Client: What surface of the target does this binder cover?

Consultant: The target is a bacterial JAB domain-containing protein, and the binder covers a mostly helical, arginine-rich patch with its neighbouring loops. Every structure and change in binding we discuss is a computational prediction rather than an observation.

Client: The target's sequence is MYVAIECVSESKEYIVCVSKAVLGTWRSLKQEKKQSPEAFGVLIGGQNQNASQFWIEDCTQPLARDVSTRTSFLMQDPRHQRSVDRHFKESKGTSGYLGTWHSHPEQIPSPSHVDLKDWHSCCARNSDRNLIFVIVGISYFCIYHRAGTEFKRIYKDLL

The starting minibinder is MVEKILSKGFTLLDVDEEDGKIFYYFKDPDGYMYYLSVDKDGKEEFIFANPDQIPQEPIPVEL

How do they meet?

Consultant: The binder's strands lie against the target helix running from P78 to K89, and its C-terminal loop reaches toward the target's Y97, R125 and R129. Each variant is compared with the baseline, meaning the best design so far.

Client: What does A49E do in the binder?

Consultant: It scores far below the baseline. A49 sits in a loop and rests against the target's P78 and Q81. With glutamate there, no reliable complex is predicted, perhaps because a longer, charged side chain cannot fit where a methyl group does.

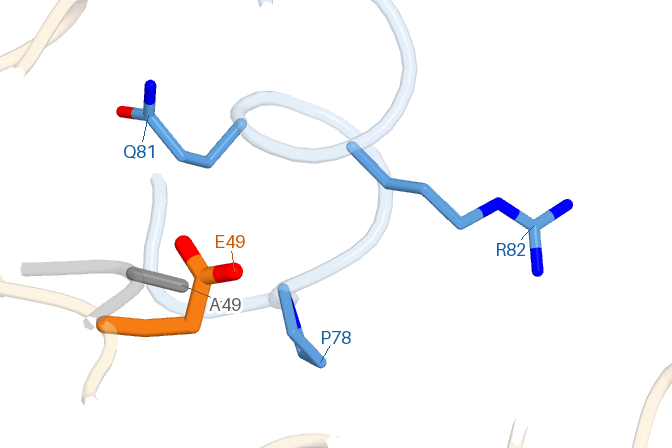
A49E beside the target's P78, Q81 and R82, with the old side chain gray, the new one orange and target residues blue. These views use one predicted model apiece and draw its polar contacts as dashes; the text counts only contacts that most of the models share.

Client: And Q53P?

Consultant: It ranks about level with the baseline. This loop glutamine only grazes the target's Q81 and R125, while proline lies against R125. Elsewhere, the binder's D19 comes near the like-charged E90 of the target. The replacement is not kept.

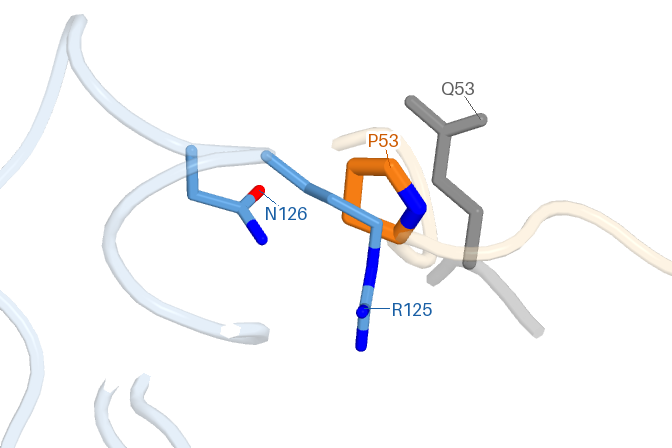
Q53P with the target's R125 and N126.

Client: What about D16Y together with P51W?

Consultant: That variant is predicted to bind far worse, and its placement becomes uncertain. In the baseline, D16 on the first strand forms salt bridges with the target's R79 and R82, and P51 nestles against the target's M75 and Q76. Lost charge pairing or the bulk of tryptophan could be responsible.

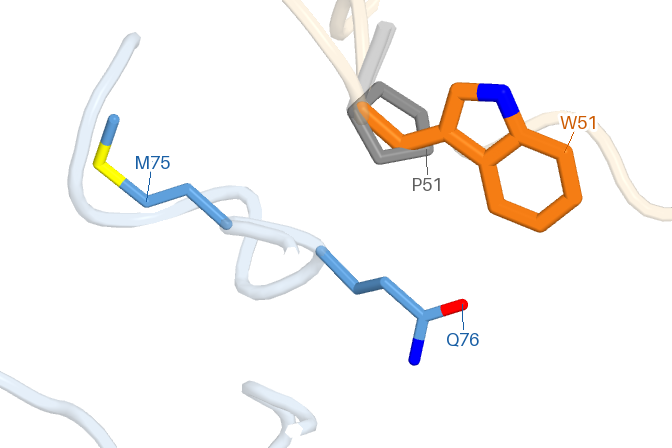
P51W with the target's M75 and Q76.

Client: How does E18F fare?

Consultant: The predicted effect is about neutral. The first strand trades a salt bridge with the target's R82 for phenylalanine packing against R82 and R86, while the binder's D14 and Y25 lose some packing. A ring can lie along an arginine side chain, which may offset the losses. E18 stays.

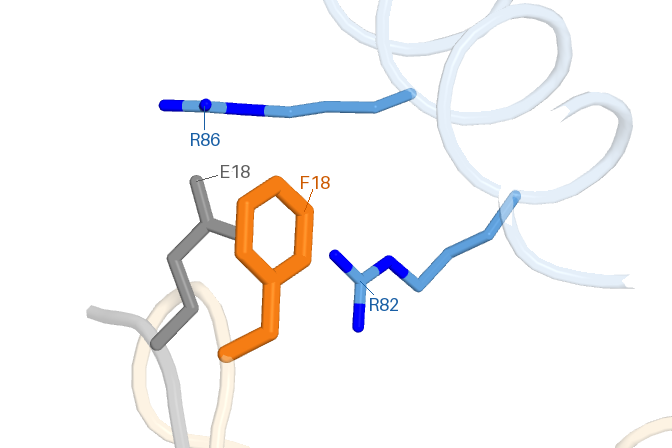
E18F with the target's R82 and R86.

Client: What happens with A49F?

Consultant: It ranks far lower. Alanine's fit against the target's P78 and Q81 gives way to no dependable binding mode. Phenylalanine is uncharged, so size looks like the problem it shares with glutamate.

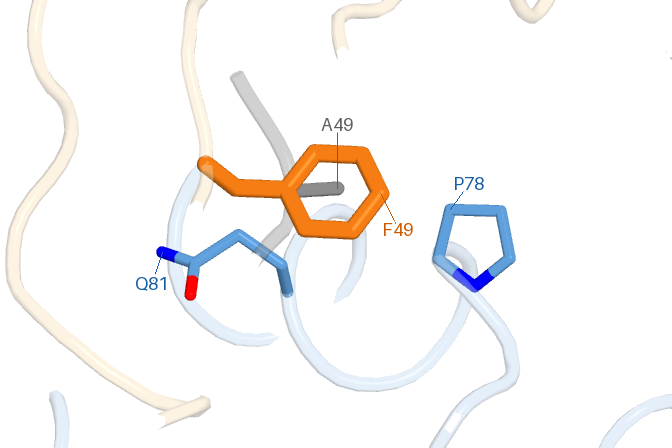
A49F with the target's P78 and Q81.

Client: And Q53Y?

Consultant: It scores much the same as the baseline. Tyrosine leans on the target's R125, which glutamine only brushes, and the binder's D19 again approaches the target's E90. The added packing brings no net gain, so the starting design remains the baseline.

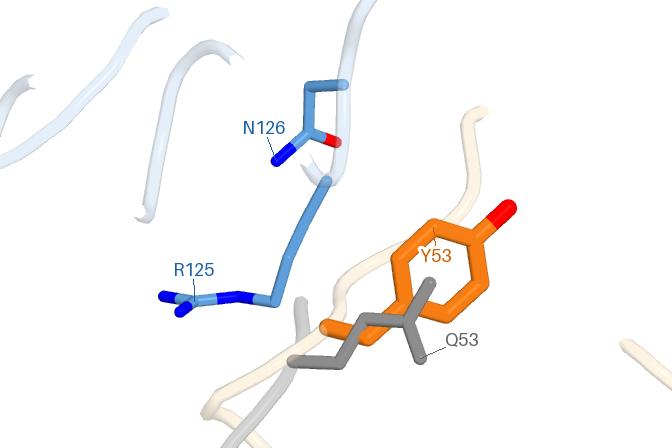
Q53Y with the target's R125 and N126.

Client: What about Y35K with I47Y?

Consultant: This is expected to be a far weaker binder, with no trustworthy placement. Y35, on the third strand, normally lies against the target's R82 and D85 and hydrogen-bonds to D85. I47, on the fourth, just skims D85. Losing the tyrosine's contacts is a plausible cause, but the replacements are not separated here.

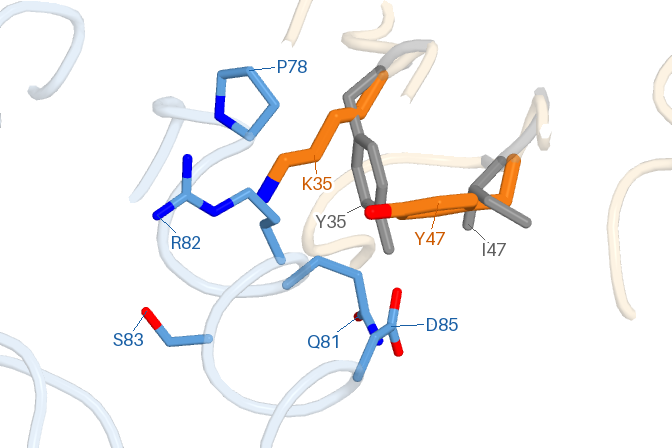
Y35K and I47Y laid onto the baseline's pose, with the target's P78, Q81, R82, S83 and D85.

Client: And I47M alone?

Consultant: It scores above the baseline and is carried forward. The contacts do not explain why. Like isoleucine, methionine makes only glancing contact with the target's D85, and the binder's Q56 even loses its hydrogen bond to the target's R129.

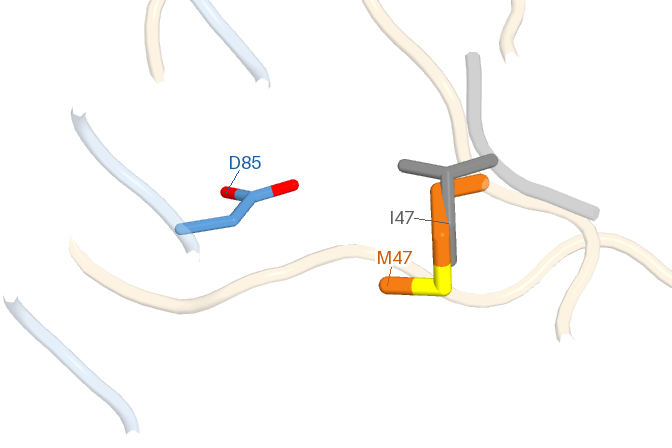
I47M with the target's D85.

Client: What does Y35L do on that baseline?

Consultant: The predicted effect is strongly negative, and the complex is no longer modelled with confidence. Leucine is hydrophobic, but it has neither a flat ring to lay against the target's R82 nor a hydroxyl to offer D85.

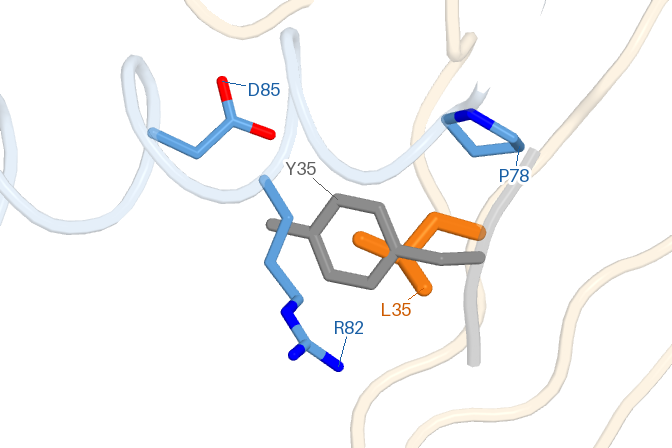
Y35L with the target's P78, R82 and D85.

Client: How about M47R with F48K?

Consultant: The pair scores far below the baseline. Arginine gains a salt bridge with the target's D85, while lysine keeps only phenylalanine's light touch on Q81. The binder's D14 also loses a salt bridge to the target's R65. Adding positive charge near an arginine-rich surface may be costly, as may removing hydrophobic residues from the fourth strand.

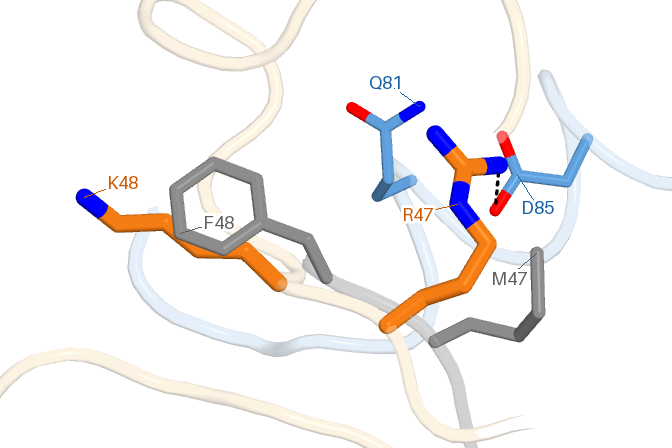
M47R and F48K with the target's Q81 and D85.

Client: And D14S?

Consultant: It is predicted to bind worse. In this baseline, D14 on the first strand pairs with the target's R65 and R79, whereas serine hardly reaches R65 and leaves R79. That suggests a negative charge is useful between these arginines.

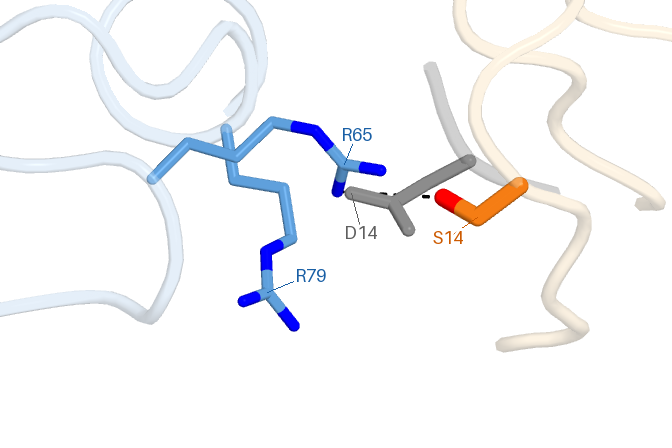
D14S with the target's R65 and R79.

Client: What comes of A49Y?

Consultant: It ranks far lower than the baseline. Tyrosine does sit against the target's P78 and Q81, as alanine does, so the contacts alone do not account for the drop. Along with glutamate and phenylalanine, though, it points to a site with little spare room.

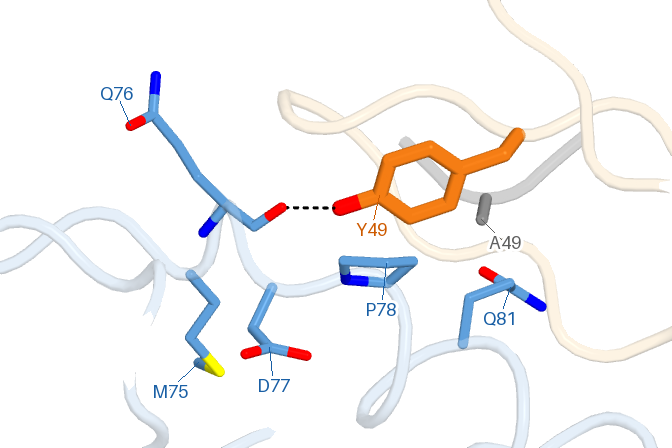
A49Y with the target's M75, Q76, D77, P78 and Q81.

Client: And Y35H?

Consultant: That is expected to be a much weaker binder, and no clear docking emerges. Histidine is aromatic and can hydrogen-bond, but it is shorter than tyrosine and may be unable to both cover the target's R82 and reach D85.

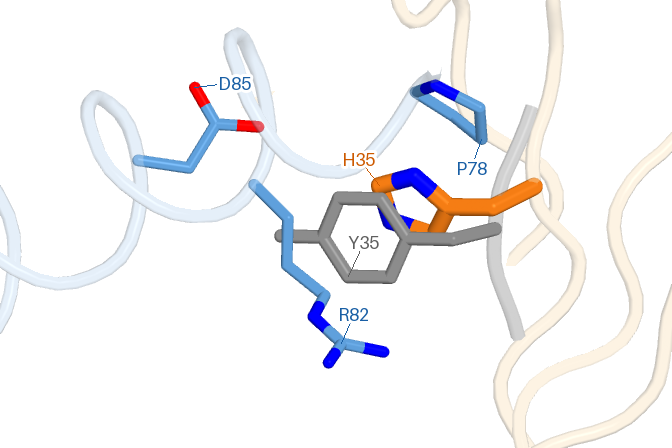
Y35H with the target's P78, R82 and D85.

Client: What about E45Q plus Q53W?

Consultant: The variant scores below the baseline. On the fourth strand, E45's salt bridge with the target's K89 becomes a hydrogen bond. Tryptophan settles against the target's R125, and the binder's Q56 regains its hydrogen bond to R129. The lost charge pair may outweigh those gains, although tryptophan could carry its own cost.

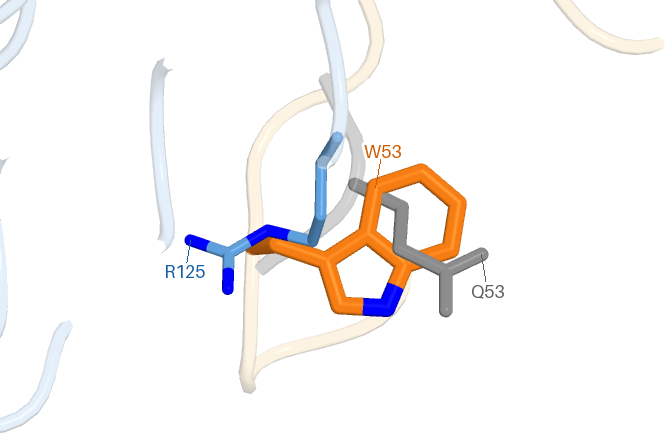
Q53W with the target's R125.

Client: How do D16E and P55E do together?

Consultant: They are predicted to bind better, and both join M47 in the baseline. E16 keeps the salt bridges with the target's R79 and R82. In the loop, proline's packing on the target's Q81 becomes a backbone hydrogen bond, plausibly because glutamate has the backbone NH that proline lacks. The binder's M33, P51 and I54 gain packing on the target's Q76, D77 and H80 respectively, though D14 loses its salt bridge to R65. Neither replacement can be credited alone.

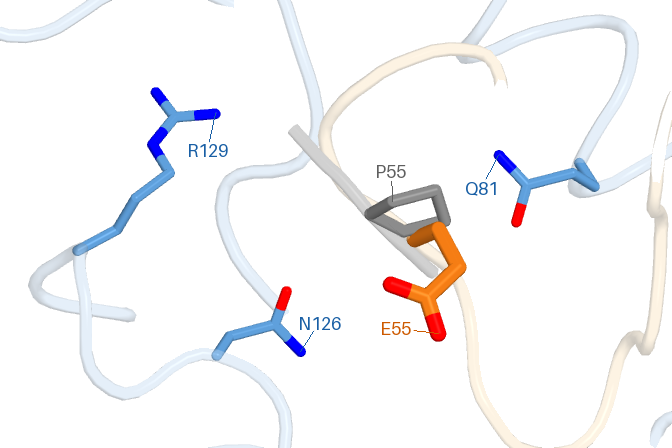
P55E with the target's Q81, N126 and R129.

Client: And L13E with P58M?

Consultant: The predicted effect is large and negative. On the first strand, leucine's packing against the target's R65 becomes a salt bridge. In the tail, methionine keeps proline's contacts with the target's D85 and F88, adds K89 and makes a backbone hydrogen bond to D85. The binder's M33 loses touch with Q76. These contacts do not explain such a drop, though lost leucine packing or proline rigidity might.

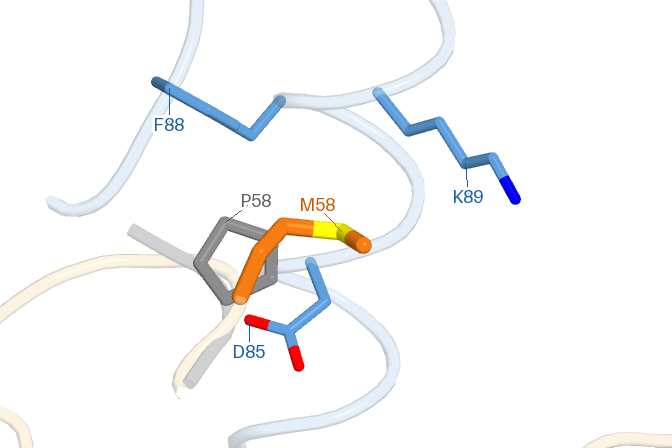
P58M with the target's D85, F88 and K89.

Client: What does Q53P do on the present baseline?

Consultant: Here it ranks higher and is kept. Glutamine now lies against the target's R125, and proline extends that contact to C122. The same replacement makes no real difference in the starting design, so its value seems to depend on the intervening changes, perhaps the swap of the nearby P55 for glutamate.

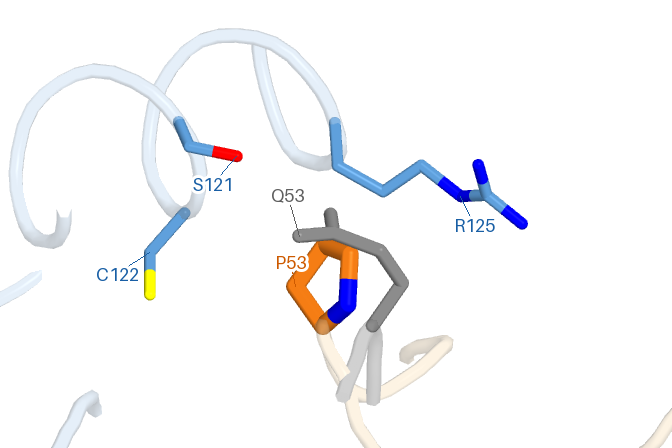
Q53P with the target's S121, C122 and R125.

Client: And Y35S?

Consultant: It scores far below the baseline, with no convincing bound arrangement. Serine keeps a hydroxyl, but probably holds it too near the backbone to reach the target's D85, and it has no ring to cover R82.

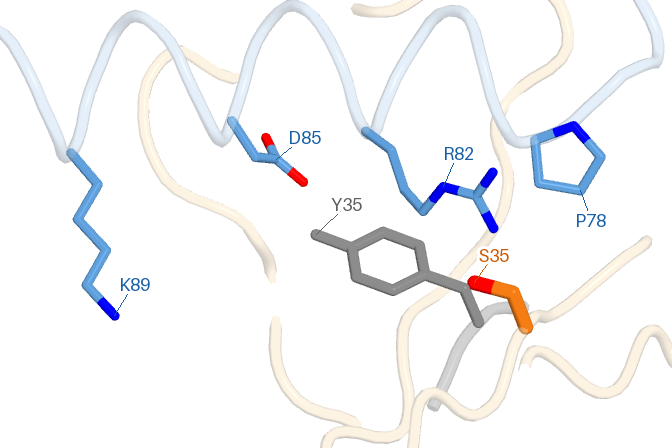
Y35S with the target's P78, R82, D85 and K89.

Client: Which design is best overall?

Consultant: The one carrying D16E, I47M, Q53P and P55E. It is predicted to bind far better than the start, with a confidently modelled interface. Its sequence is MVEKILSKGFTLLDVEEEDGKIFYYFKDPDGYMYYLSVDKDGKEEFMFANPDPIEQEPIPVEL

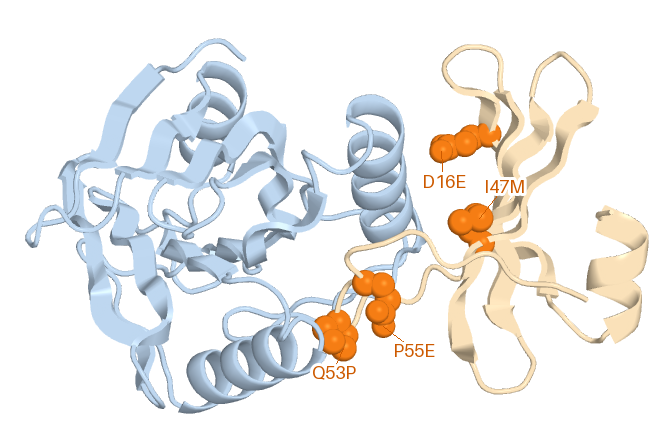
The whole final complex, with the target pale blue, the binder pale orange and side chains that differ from the start as orange spheres.

Client: So what does this target want from a binder?

Consultant: The predictions favor acidic side chains facing its basic residues: the binder's D14, E16 and E18 toward R79 and R82, E45 toward K89, and E55 toward R125, although phenylalanine is tolerated at position 18. Along the target's P78 to D85 stretch, they favor tyrosine at binder position 35 and a small residue, alanine, at 49, supported by packing from F23, Y25 and M33. Methionine is preferred to isoleucine at 47.

In the binder's loop, the final model has P53 against the target's C122 and R125, the hydrophobic I54 against V42, H80, Q81, V84 and Y97, and P58 against D85, F88 and K89. I54 is never varied, so its role rests on the structure alone.

The predictions argue against enlarging A49, replacing Y35, removing the charge of D14, or making positions 47 and 48 both basic. They also caution against judging a replacement by a new salt bridge, since a variant can gain one and still rank far lower.